A proline at the start of a helix marked the middle of this site on a ThiS family protein, with a charged loop just before it. An antibody Fv was mutated against that surface, each step building on the best design so far, the baseline. All structures and binding outcomes here were predictions, with no laboratory measurement behind them.

Target: MAKLRLLKTGHGDLCLAEWDKDRPETITDAAAAFAEHFTPGRLAFRLDGPGQTRPIRAFDATAPEILLVPAIQGG

Starting Fv: VH: EVQLQQSGAELVKPGASVKLSCTSSGFSFTDYFYQWVKQRPEEGLEWIGRIYPGDGYLKYDPKFQGKATITVDTSSNTAYLQLNSLTSEDTALYYCTRLEVATVTFKEYWGQGTLVTVSA VL: DIQMTQSPASLSASVGETVTITCRASGNVGYFVSWFQQKQGKSPQLLVYSASRLADGVPSRFSGSGSGTQYSLKINSLQPEDFGTYYCQHTGRGPDTFGGGTKLEIK

Structure prediction before any mutation:
């Protein structure tokens, strides 16, 4: 099961979705959750294990885990 | 517009093998699932398996393992179904399908099917 | 493997009637049920996915429902273009098994 998580400021993570290629409909649900929560002022990363973090700009179904992180806006 | 172009009808002898093709129009071939479905005239639809070219995910119905091999060629945007050791039970219409899942809506497209006839 | 028992196997109805087709799964499939329409001589087309979500371009007279092991497709106010064969399919666990089909014929 791959996961989409949201890191909330001042709190822990929320699991927004899980997806599984054995159930393709779950990928659509996860992509929709990503689109809803990847708002301006947030960053997205795919996590492939310890030390294996890469920024992404779109939902990536091949990722084992995606983390949405709020960015502090100076502007 | 999405188009799945399947290869033409096959007339083959028992014991032979056949390789069917399904060429997908457009771009993003590696971002979609491709599936194969068998239909015999009186037995309805049977799911054979699914491949995701983007990371090599591959799943078969156990009944088709050894009988069917699903592959892709990303340079030609083509999915393949190879059927081995053909018998009369393999005479059927074979559909290719494409699942577009990494969007906000789920979409599934079907080819027109390829008739395989196994005759002595 | 989960089996999908589809009923009825055939159904006669008139234009304007409402019909319901059912699928019973031999185990819980967790809302992972799709419905397809196949007109004679044509490829199947997706109508409903995830038990109740209507695919793009499908008329709102089609609706899906169900949970656990029991799922239904309802067609309100039948139109001439609705006659054909309907299949359910699950993606709950194991191979993605189809139901046996329901042939919907004009009365």
């Amino acid at each position: 099961m791959a996961k989409l998580r949201l890191l909330k400021t001042g709190h822990g993570d929320l699991c927004l979705a899980e997806w599984d290629k054995d159930r393709p409909e779950t990928i659509t649900d996860a992509a929709a959750a990503f689109a809803e929560h990847f708002t301006p002022g947030r960053l997205a990363f795919r996590l492939d294990g310890p030390g294996q973090t890469r920024p992404i700009r779109a939902f990536d179904a091949t990722a084992p885990e995606i983390l949405l992180v709020p960015a502090i806006q100076g502007g | 517009e999405v188009q799945l172009q399947q290869s033409g009808a096959e007339l083959v002898k028992p014991g032979a093998s056949v390789k069917l093709s399904c060429t997908s129009s457009g771009f993003s071939f590696t971002d979609y699932f491709y599936q194969w479905v068998k239909q015999r005239p009186e037995e309805g639809l049977e799911w054979i398996g699914r491949i995701y070219p983007g990371d090599g995910y591959l799943k078969y119905d156990p009944k088709f393992q050894g009988k069917a091999t699903i592959t892709v060629d990303t340079s030609s945007n083509t999915a393949y179904l190879q059927l081995n050791s053909l018998t009369s039970e393999d005479t059927a219409l074979y559909y290719c399908t494409r699942l577009e899942v990494a969007t906000v809506t789920f979409k599934e497209y079907w080819g027109q099917g390829t008739l395989v006839t196994v005759s002595a | 493997d989960i089996q999908m028992t589809q009923s009825p196997a055939s159904l006669s109805a008139s234009v304007g009637e409402t019909v319901t087709i059912t699928c019973r799964a031999s185990g819980n499939v967790g809302y992972f049920v799709s419905w397809f329409q196949q007109k004679q001589g044509k490829s199947p087309q997706l109508l409903v996915y995830s038990a109740s979500r209507l695919a793009d371009g499908v008329p709102s007279r089609f609706s899906g429902s169900g949970s656990g092991t029991q799922y239904s497709l309802k067609i309100n106010s039948l139109q001439p273009e609705d006659f054909g064969t309907y299949y359910c399919q699950h993606t709950g666990r194991g191979p993605d098994t189809f139901g046996g089909g329901t042939k919907l014929e004009i009365k």

Numbering runs sequentially along each chain, with HC and LC marking the antibody's heavy and light chains. At the outset, HC CDR-H2 met the target's K21 and D22, CDR-H3 lay along the helix beginning at target P24, and the LC reached target R23, E25, T26 and D29.

The first step, HC Y32A, was predicted to improve binding. Neither side chain at this CDR-H1 position made steady contact with the target, and HC K59 stopped touching target D22, so the contacts did not explain the gain. The alanine entered the baseline.

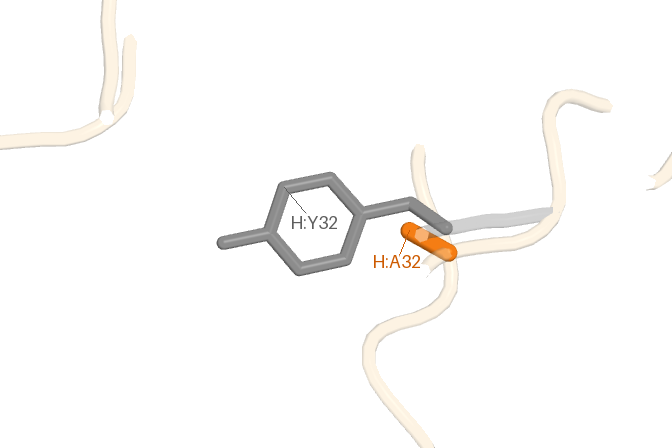
HC Y32A, with the old side chain gray and the new one orange; target residues, blue in close-ups, are too distant to appear. These views use one predicted model apiece and draw its polar contacts as dashes; some don't hold up in repeat predictions, and the text doesn't count them.

With HC A102N, computed binding stayed about the same. The CDR-H3 alanine had grazed target I27, A31 and F59, and asparagine merely added a brush with A61. Such light contact probably gave its amide little to do, and alanine stayed.

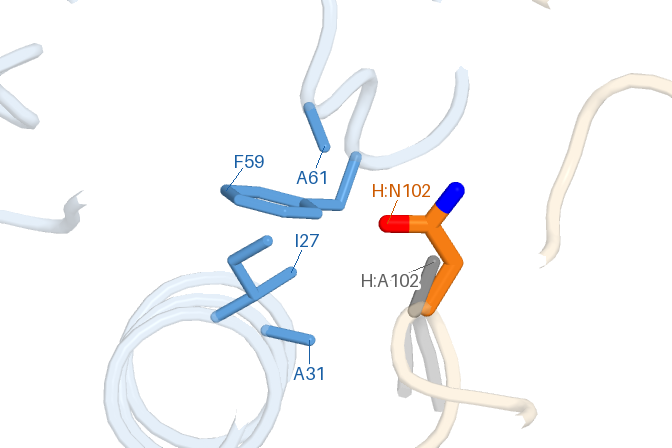
HC A102N beside target I27, A31, F59 and A61.

HC V104P improved the modelled interface and was kept. Valine and proline both rested against target A32 in the helix. Since proline restricts the backbone, it may have steadied CDR-H3 in a suitable shape.

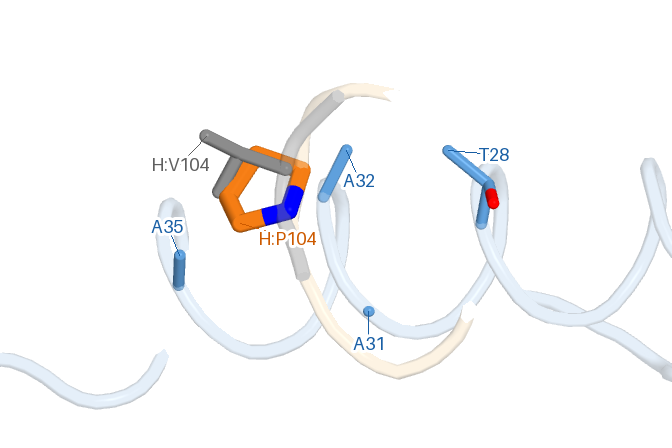
HC V104P with target T28, A31, A32 and A35.

LC S50R left predicted binding essentially unchanged. In CDR-L2, serine had scarcely reached target E25, whereas arginine packed against it, hydrogen-bonded through the backbone and formed salt bridges with both E25 and D29. However, LC Y31 lost its hydrogen bond to target D29, perhaps offsetting those gains. Serine was retained.

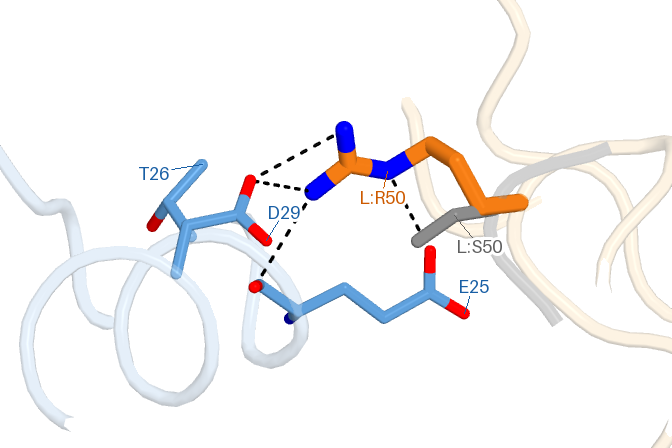
LC S50R near target E25, T26 and D29.

After HC Y57L, computed binding went down sharply. The CDR-H2 tyrosine had lain against target K21 and D22, hydrogen-bonding to the backbone of the first and also to the second. Leucine, with no polar group to offer, kept only the K21 packing. Antibody contacts with target T62 and F59 disappeared too.

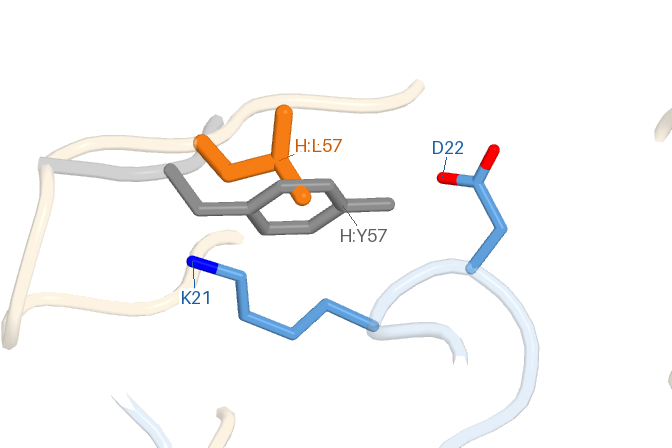
HC Y57L next to target K21 and D22.

Together, HC A102I and LC F32H were predicted to impair binding. Isoleucine touched target F59, as alanine did in the current baseline. In CDR-L1, phenylalanine had covered target R23, E25 and T26, while the smaller, more polar histidine packed only on R23 and hydrogen-bonded to E25. HC K59 regained target D22, but HC P104 left target A32 and LC Y31 lost its bond to target D29. Neither mutation could be blamed individually.

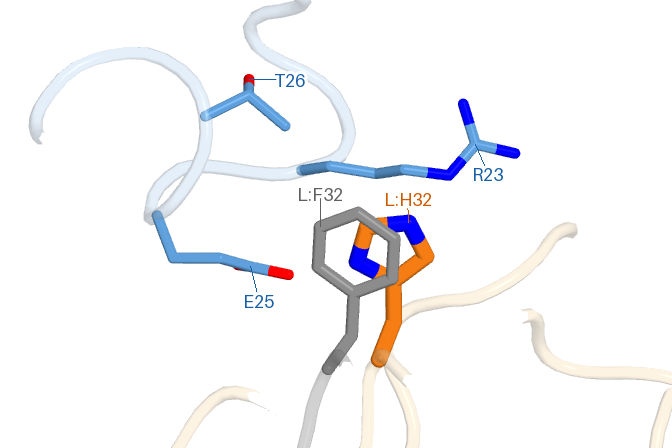
LC F32H with target R23, E25 and T26.

The modelled interface deteriorated badly with HC R50K plus LC F32E, and no reliable binding arrangement emerged. The CDR-H2 arginine had rested on target P24 and hydrogen-bonded to the backbone of K21 and D22. Lysine keeps the charge but has fewer donor groups, while glutamate replaced a ring beside the target's acidic E25. Either could have been responsible.

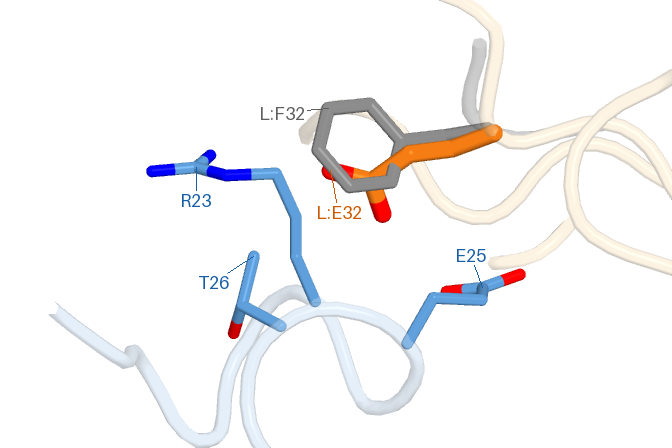
LC F32E overlaid on the earlier pose, with target R23, E25 and T26.

HC V101F was predicted to impair binding severely. Valine in CDR-H3 had fitted against target P24 and I27 while its backbone made hydrogen bonds with T28. The variant could not be placed with confidence, suggesting that the ring was too bulky for this close approach.

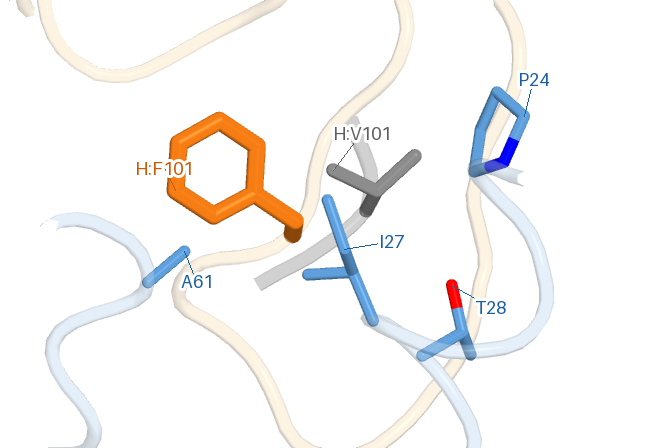
HC V101F among target P24, I27, T28 and A61.

Combining HC F33S with HC P104D sent computed binding far down and left the pose uncertain. The CDR-H1 phenylalanine had spanned target K21, P24 and I27, and the proline had met target A32. Both nonpolar contacts were handed to small polar residues, but their effects could not be separated.

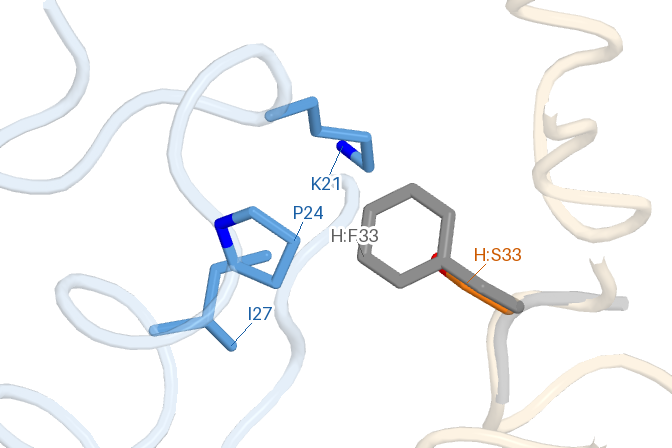
HC F33S superimposed on the earlier pose, with target K21, P24 and I27.

On its own, HC F33H made the modelled interface deteriorate greatly. Histidine only skimmed target K21 and I27 and missed P24, so a polar ring seemed a poor substitute on this largely nonpolar patch. HC K59 gained a salt bridge with target D22, but HC Y57 and LC Y31 each lost a hydrogen bond.

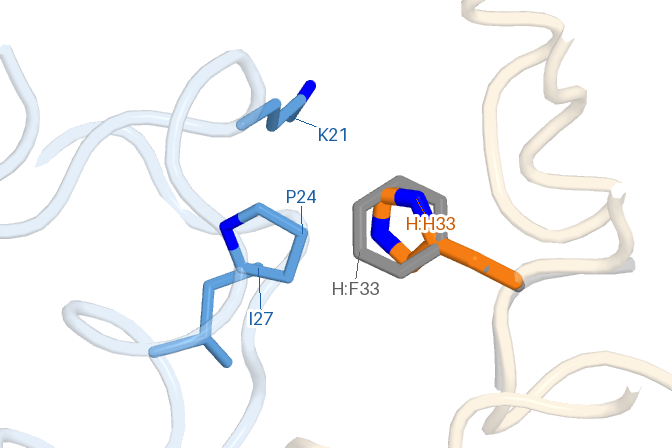
HC F33H facing target K21, P24 and I27.

HC R50V brought a large drop in computed binding, with no dependable pose. A short hydrocarbon side chain cannot reproduce arginine's hydrogen bonds to the target backbone at K21 and D22, a likely reason for the loss.

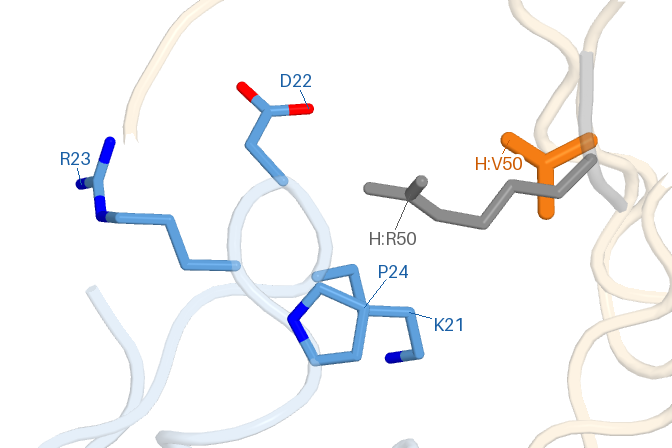
HC R50V laid onto the earlier pose, with target K21, D22, R23 and P24.

HC R50Y was also predicted to impair binding heavily. Tyrosine held no steady target contact, the pose shifted, and HC Y57 lost its bond to the target K21 backbone and its packing on D22. Size and a hydroxyl apparently could not replace arginine's flexible reach and guanidinium group.

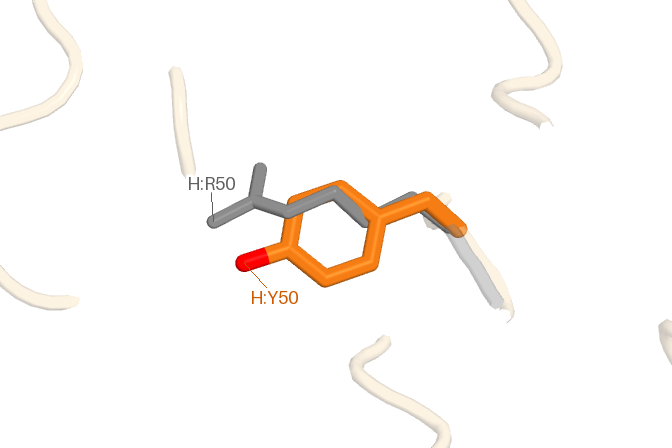
HC R50Y with the old binder laid onto the new pose and no target residue near enough to draw.

With HC F33W, computed binding fell steeply. Tryptophan kept phenylalanine's contacts with target K21 and I27 but not P24. Although HC K59 now touched target D22, HC Y52 came off target K21, and HC Y57 lost its backbone bond there and its packing on D22. The larger ring probably crowded its neighbours; with the histidine result, this implied that both size and polarity mattered.

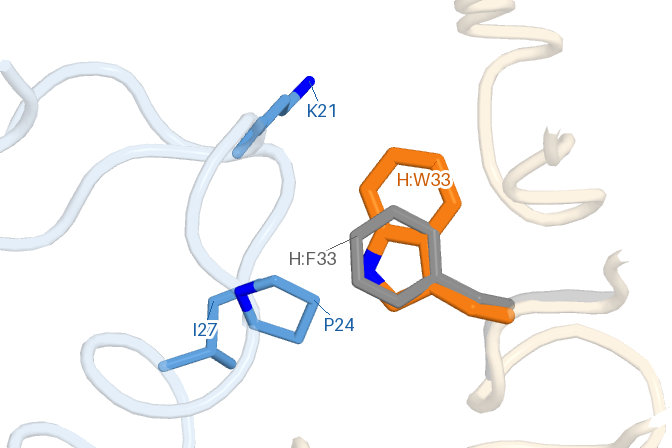
HC F33W against target K21, P24 and I27.

The modelled interface deteriorated markedly under HC Y57G. Glycine retained none of tyrosine's contacts with target K21 and D22, and other contacts with target T62, F59 and D29 went as well. As with leucine, losing the ring and its hydroxyl appeared to loosen the wider site.

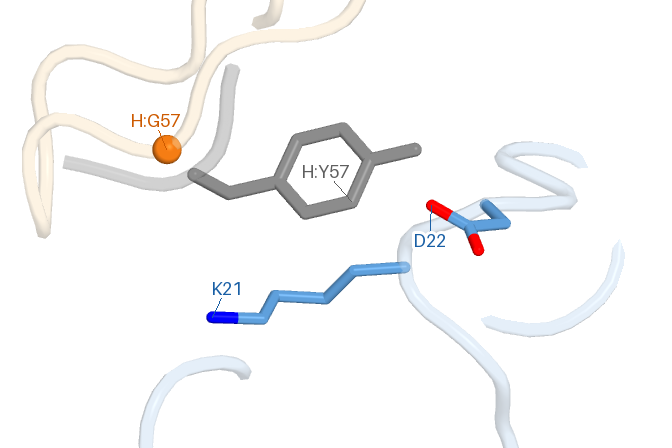
HC Y57G near target K21 and D22.

HC F106M with LC G92D was predicted to improve binding, and the pair became the baseline. In CDR-H3, methionine kept phenylalanine's packing on target P24 and E25 but gave up T28. In CDR-L3, glycine's backbone hydrogen bond to target R23 gave way to faint aspartate contacts with D22 and R23. Meanwhile, LC R93 gained packing and a backbone-to-backbone hydrogen bond with target D22, and HC K59 formed a salt bridge to that residue. This firmer hold on the loop may have explained the gain, though neither mutation was tried alone.

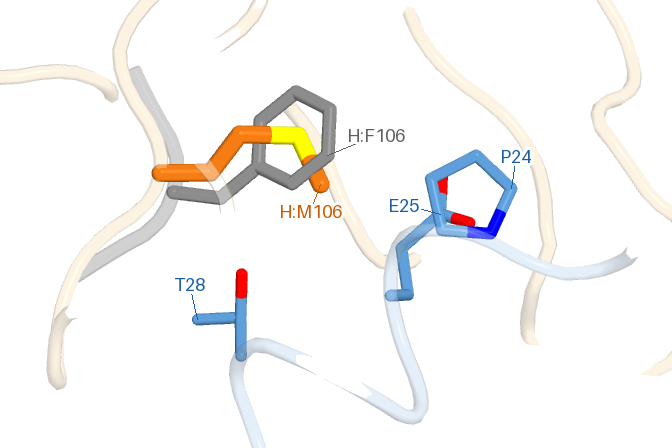
HC F106M beside target P24, E25 and T28.

That design was the best overall, carrying HC Y32A, V104P and F106M and LC G92D. Its predicted binding was far better than at the start, and its interface was modelled with confidence.

Final Fv: VH: EVQLQQSGAELVKPGASVKLSCTSSGFSFTDAFYQWVKQRPEEGLEWIGRIYPGDGYLKYDPKFQGKATITVDTSSNTAYLQLNSLTSEDTALYYCTRLEVATPTMKEYWGQGTLVTVSA VL: DIQMTQSPASLSASVGETVTITCRASGNVGYFVSWFQQKQGKSPQLLVYSASRLADGVPSRFSGSGSGTQYSLKINSLQPEDFGTYYCQHTDRGPDTFGGGTKLEIK

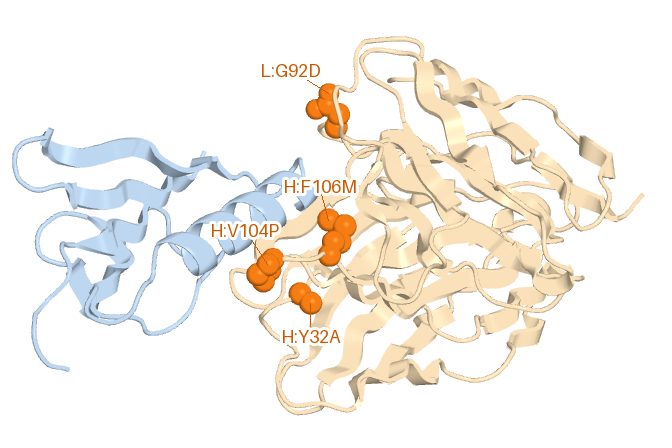
The final complex, with the target pale blue, the binder pale orange and the mutated side chains as orange spheres.

The predictions favored closely fitted nonpolar side chains around target P24 and I27: phenylalanine at HC 33 and a compact valine at HC 101, whose backbone bonded to target T28. At the target's K21–D22 loop, they favored a hydrogen-bonding tyrosine at HC 57 and arginine at HC 50, although that arginine kept only its P24 packing in the final model. Salt bridges from HC D55, HC K59 and LC R53 met target K21, D22 and D29, respectively, and LC F32 covered target R23, E25 and T26. Alanine at HC 32 and proline at HC 104 each helped, while HC M106 and LC D92 were supported only as a pair. The models argued against added bulk at HC 33 or 101, polar residues at HC 33, replacing HC R50 or Y57, and assuming that extra salt bridges would strengthen binding.